Target, a PTS EIIA type-2 domain-containing protein from Clostridiaceae: MDKVTSIFQKNHIKLNIDIRHKEETLRYLAELALDVGVSHDLVQTYESMLKREGEFTTGFGEGFAIPHAKCASIVKPGVFLVKLKSPIDWNAIDGEPVSLIIGLLTPAENNGSIHLTLLASLSRKLMEEDFKKRFFLSHDQDELFNLITEALTAFENE

Starting design, an 84-residue minibinder: NDETYEDILDRVKAINRAAKIAKEEDDDEGLDGVIKMIKELMKHVIEFAKDNKDDEDIVKKAKHLFMYLFVLITELLDALDDDD

The predicted pose of the binder on its target:
Amino acid sequence: MDKVTSIFQKNHIKLNIDIRHKEETLRYLAELALDVGVSHDLVQTYESMLKREGEFTTGFGEGFAIPHAKCASIVKPGVFLVKLKSPIDWNAIDGEPVSLIIGLLTPAENNGSIHLTLLASLSRKLMEEDFKKRFFLSHDQDELFNLITEALTAFENE
Amino acid sequence: NDETYEDILDRVKAINRAAKIAKEEDDDEGLDGVIKMIKELMKHVIEFAKDNKDDEDIVKKAKHLFMYLFVLITELLDALDDDD
């Protein structure tokens, strides 16, 4: 209960978002992180995600991107879901456009690998065909909340 | 093409060993080199999956290797950017 609830809440989910560019989507995630108290510095959060994206695409493929950053402006780990109205270019590794954005923001500290563990857990669930289909077909915030919580619960049990 | 899943897995294991050494030695040039190899292998894994699209088990295994590399490259990029 407490670990998943502390990193993911329903107000971290935004649906039907009409943003057409990757960089604007990253800024939107930073704004969301600030609004819900996961971040205390919009600009630093945005720039950290942008820097990470510039190193190598976070476009996981098959319509998903997992933009992420580990930076000092993040006060607690946070997971976010943004479902775009239309797929956009993310320079994904498989060349496909992206409409499902799972943001992952973690504090700069330290020898923890919490963001890598969360990334692995999310990635593992995204390999499951039924799980992916539920994501693409759902417009229900409660259903999407339960799907992400399921993936994060696997992290908690590890 | 004679390449098997086991051949690709061996390349992943070699990359993982190189990544560990570069991280432990704080070797930025080594990290850059391993990152480049990971990028190339990730693209190759996608093509391998396409070439074997009718074998559901091989495609699933290839996707798992892709996932592993995606997490590994993220770890190495963090190591390059780490402000101690």

The site combined hydrophobic target residues, including F56, F60, I93, L116, L119 and M127, with polar ones such as K51, R52, E62, H68 and H115. The binder met it mainly with helix 3, supported by helix 2. All structures and binding effects described here were computed, not measured.

## Variant 1: M42→E and D78→N

Together, these mutations were predicted to be harmful. E42 still touched target F56 but brought a charge to that aromatic ring, while N78 lost the aspartate's hydrogen bond to target H115. Either change could have been responsible, and the starting design remained the current lead.

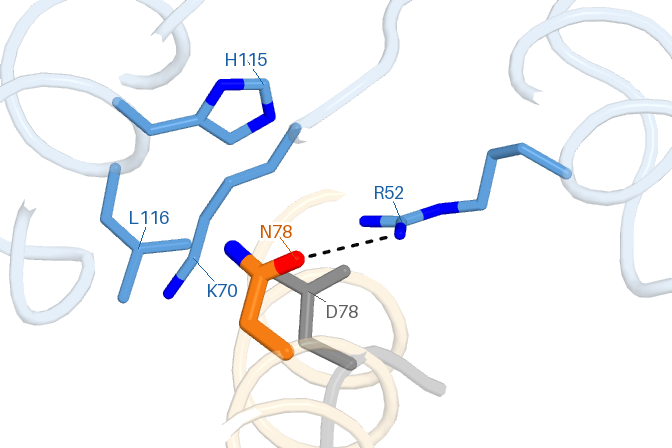
D78→N near target R52, K70, H115 and L116, with the old side chain gray, the new one orange and target residues blue. Throughout, dashed lines are the polar contacts of just the one model drawn; the discussion ignores those that don't recur across predictions.

## Variant 2: D81→I

D81→I was computed to be strongly unfavorable. The aspartate had formed a salt bridge with target K51, despite lying near target E55. A hydrophobic group may have suited this charged patch poorly, but the variant could not be placed reliably on the target, leaving the cause uncertain.

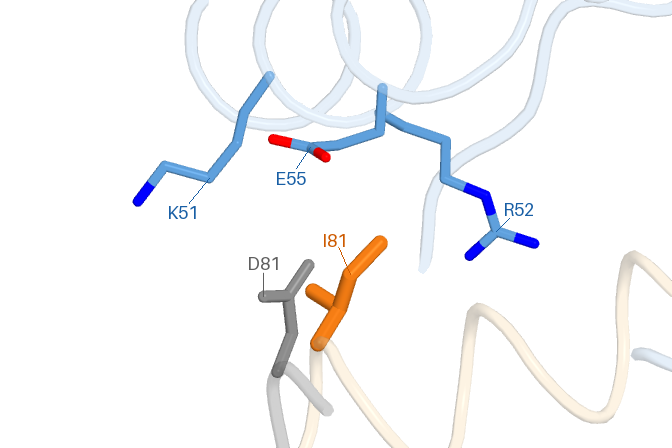
D81→I near target K51, R52 and E55.

## Variant 3: F70→A

Trimming binder F70 to alanine was predicted to be harmful. The ring had rested against target T58, F60 and L119, whereas alanine reached only F60, probably leaving hydrophobic space unfilled.

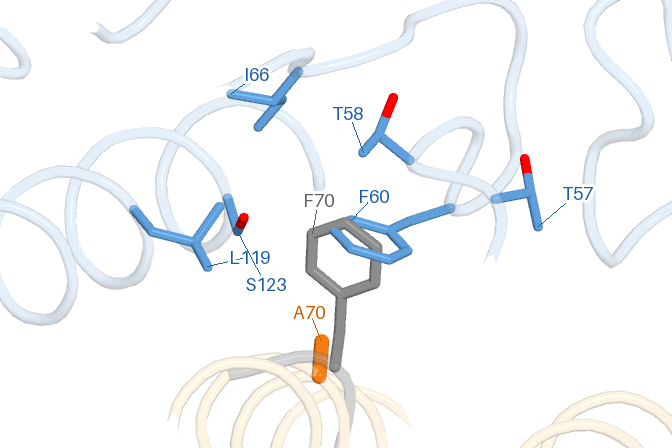
F70→A near target T58, F60 and L119.

## Variant 4: F70→M

At the same position, F70→M was predicted to be harmless, though no improvement, and was not kept. Methionine lost target T58 but retained F60 and L119. Set beside alanine, this suggested that nonpolar reach mattered more than aromaticity.

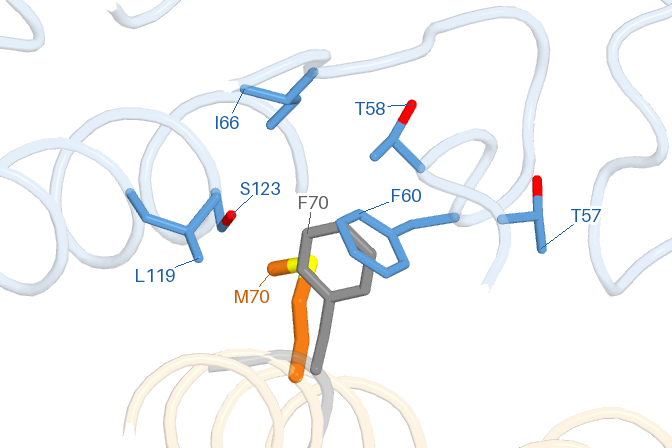
F70→M near target T58, F60 and L119.

## Variant 5: T74→Q

T74→Q was computed to be unfavorable. Glutamine traded threonine's hydrogen bond with target R52 for one with target H68 and lost touch with target L116, while binder V71 lost target L119. Binder D78 and D81 gained salt bridges to R52, apparently without compensating. The longer side chain may have fitted poorly.

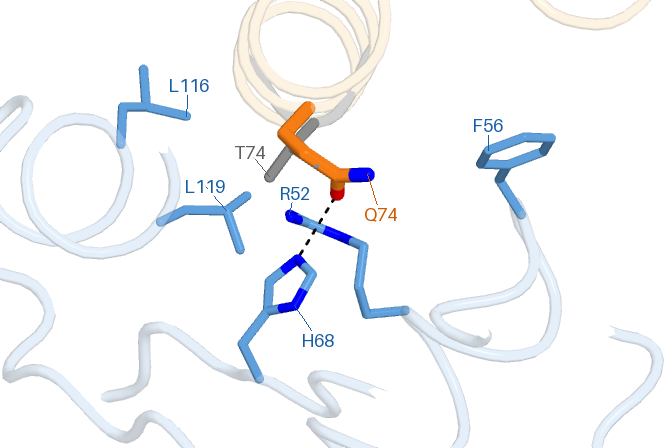
T74→Q near target R52, H68, L116 and L119.

## Variant 6: L77→I

The mutation L77→I was predicted to be harmless. Like leucine, isoleucine lay against target R52 and E55, although binder V71 lost its contact with target L119. The current lead stayed unchanged.

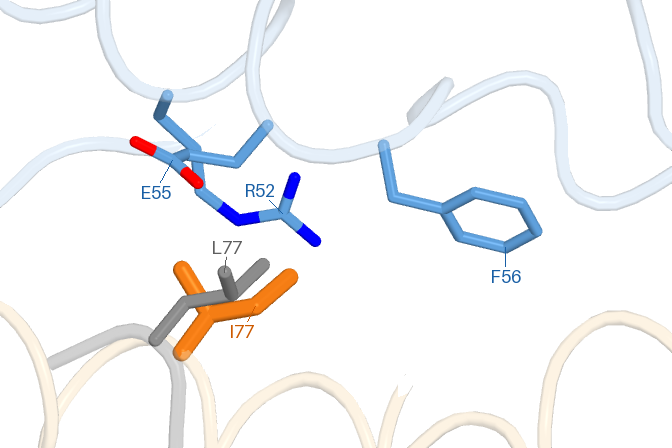
L77→I near target R52, E55 and F56.

## Variant 7: E75→L

Replacing binder E75 with leucine was predicted to be harmful. Both side chains touched target L116, so the contacts offered no explanation. A hydrophobic neighbor did not guarantee a gain from a hydrophobic replacement.

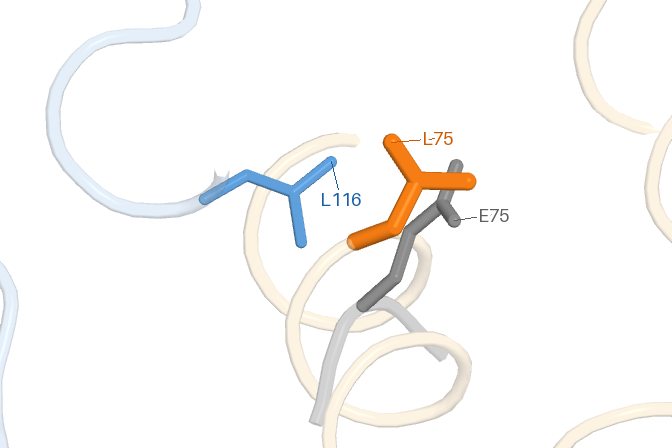
E75→L beside target L116.

## Variant 8: L77→F

L77→F was computed to be neutral and was not kept. The ring preserved the contacts with target R52 and E55 and added F56, while binder V71 again lost target L119. Position 77 seemed to accept several nonpolar shapes without rewarding extra size.

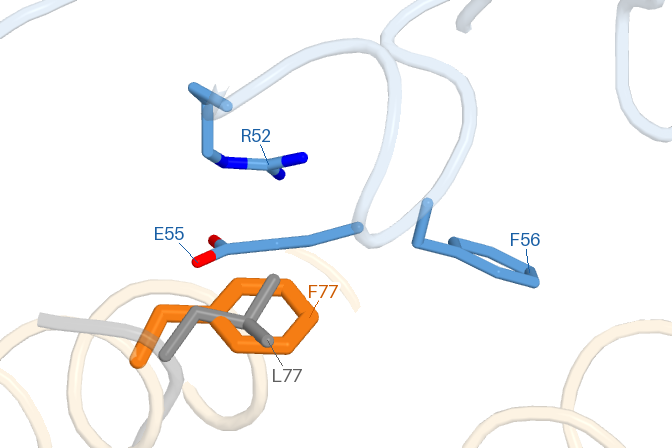
L77→F near target R52, E55 and F56.

## Variant 9: K63→E

The charge reversal K63→E was predicted to be very harmful. Lysine had formed a salt bridge with target E62, though it also lay near target K132. Glutamate plausibly introduced repulsion from E62, but no dependable bound arrangement emerged to confirm this.

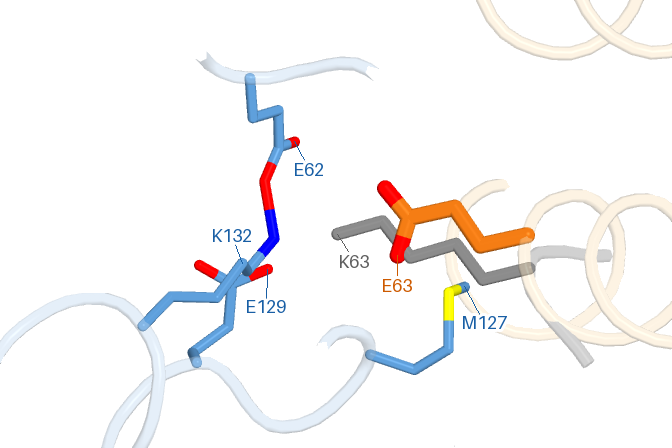
K63→E near target E62, M127, E129 and K132.

## Variant 10: I46→V and D78→E

This pair was computed to be neutral and was not adopted. V46 retained contact with target I93 and D94. E78 kept the hydrogen bond to target H115 but no longer nestled against it, and binder V71 lost target L119.

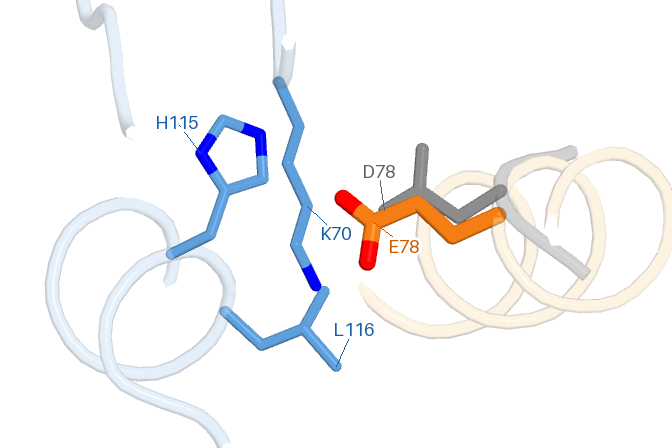
D78→E near target K70, H115 and L116.

## Variant 11: I46→V

On its own, I46→V was predicted to be helpful, and this variant became the current lead. Valine touched target I93 and D94 just as isoleucine had, so the contacts left the gain unexplained. The comparison with variant 10 suggested that D78→E had cancelled the benefit there.

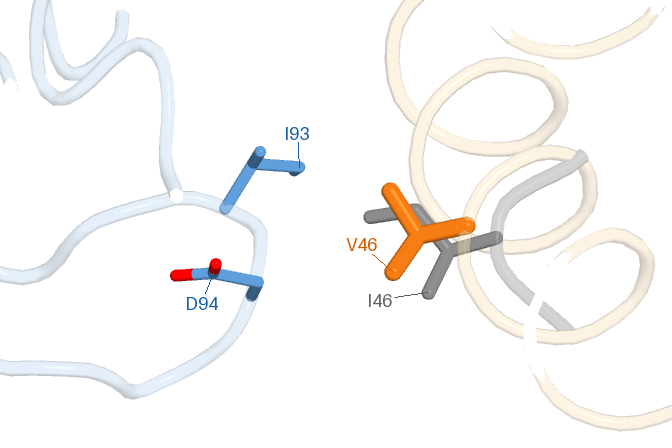
I46→V beside target I93 and D94.

## Variant 12: T74→D

T74→D was computed to be favorable and joined V46 in the current lead. Aspartate replaced the hydrogen bond to target R52 with a salt bridge, hydrogen-bonded to target H68, and stayed against target L119 while losing L116. Glutamine had also bonded to H68, so the advantage probably came from a short, negative side chain beside R52.

Elsewhere, binder D78 gained a salt bridge to target K70, and binder K43 drew back from target I93. Binder D81 lost its salt bridge to target K51, suggesting that this bond alone did not explain the result of D81→I.

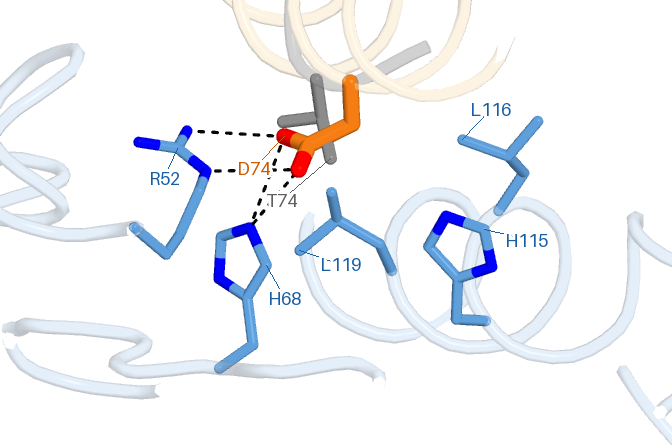
T74→D near target R52, H68, L116 and L119.

## Variant 13: E75→R

Arginine in place of binder E75 was predicted to be harmful. Contact with target L116 persisted, again giving no explanation. Since leucine had also fared worse, the negative charge itself may have been useful.

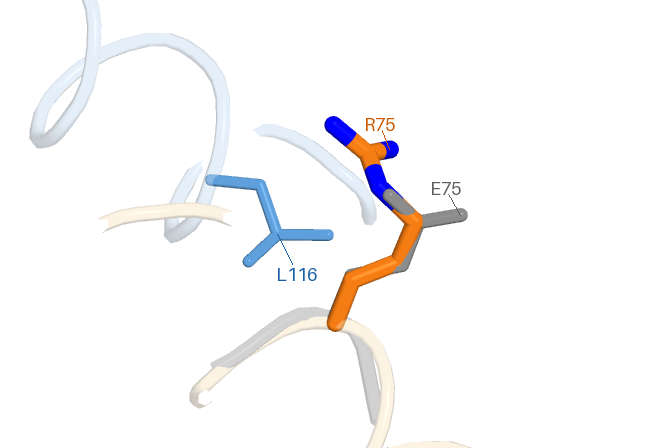
E75→R beside target L116.

## Variant 14: D26→K

D26→K was predicted to be harmless but brought no gain and was not kept. Neither residue made lasting contact with the target from this binder loop, which probably explained the tolerance.

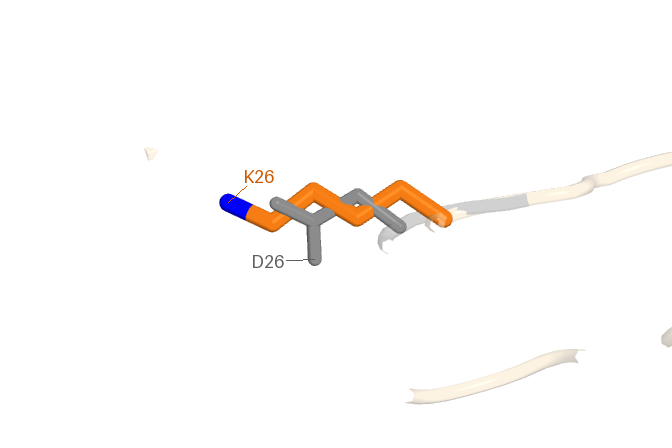
D26→K, with no target residue close enough to draw.

## Variant 15: V71→F

Enlarging binder V71 to phenylalanine was computed to be strongly unfavorable. Valine had sat against target L119 and A120, whereas the ring touched L116 and A120. Neutral variants had also lost the L119 contact, so crowding against the target helix was the likelier cause.

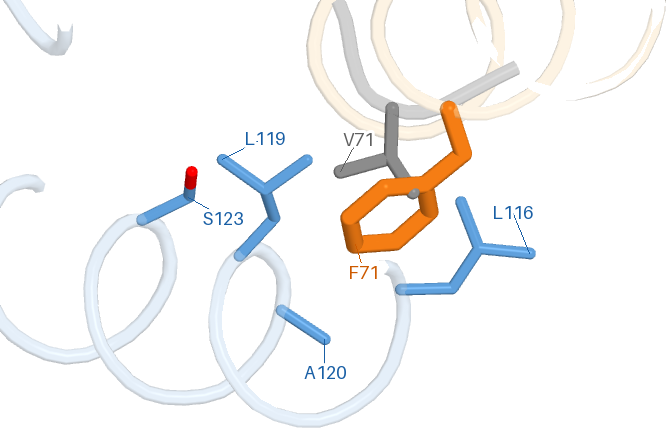
V71→F near target L116, L119, A120 and S123.

## Variant 16: K43→R and M67→V

The combination was predicted to be helpful, and both mutations entered the current lead. K43 had only grazed target I93, whereas R43 lay against target F56. V67 kept methionine's contacts with target S123 and M127 and added R124.

Binder F66, F70 and V71 gained contacts with target M127, I93 and L116, respectively, while binder V46 lost target I93 and binder K63 lost its salt bridge to target E62. The helices may have settled more snugly, but neither mutation could be credited alone.

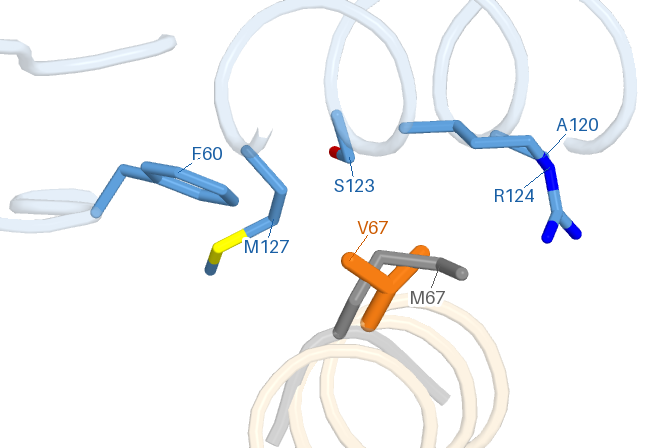
M67→V near target S123, R124 and M127.

## The resulting design

The best design overall carried K43→R, I46→V, M67→V and T74→D. It was predicted to be much better than the start, with a confidently modelled interface.

Final sequence: NDETYEDILDRVKAINRAAKIAKEEDDDEGLDGVIKMIKELMRHVVEFAKDNKDDEDIVKKAKHLFVYLFVLIDELLDALDDDD

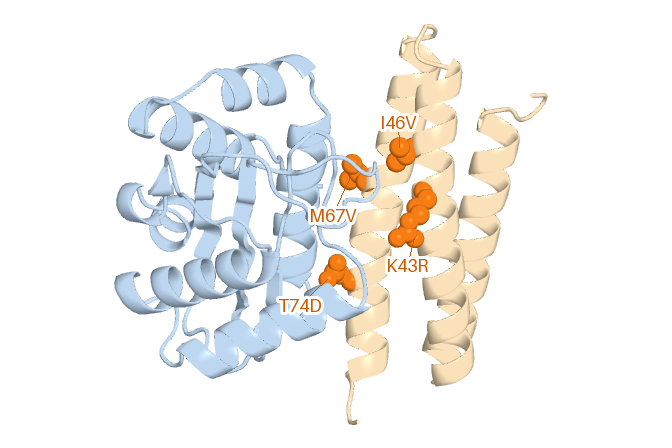
The final complex, with the target pale blue, the binder pale orange and side chains that differ from the start as orange spheres.

## What the target wants

The predictions favored a hydrophobic center with carefully matched sizes. Binder position 70 needed a large nonpolar side chain, phenylalanine or methionine, against target F60 and L119, while position 71 preferred compact valine beside target L119 and A120. Binder F66, M42 and I73 covered target F60, I93 and F56, and position 77 accepted leucine, isoleucine or phenylalanine. Valine was favored at 46, as was the combination of R43 and V67.

Among polar positions, the predictions favored aspartate at binder 74, facing target R52 and H68, and supported keeping aspartate at 78, facing target K70 and H115. They also favored retaining binder K63, E75 and D81, although the final model showed no salt bridge for any of these. The binder changes to avoid were an acid at 63, alanine at 70, a bulky ring at 71, glutamine at 74, leucine or arginine at 75, isoleucine at 81, and the pairing of E42 with N78.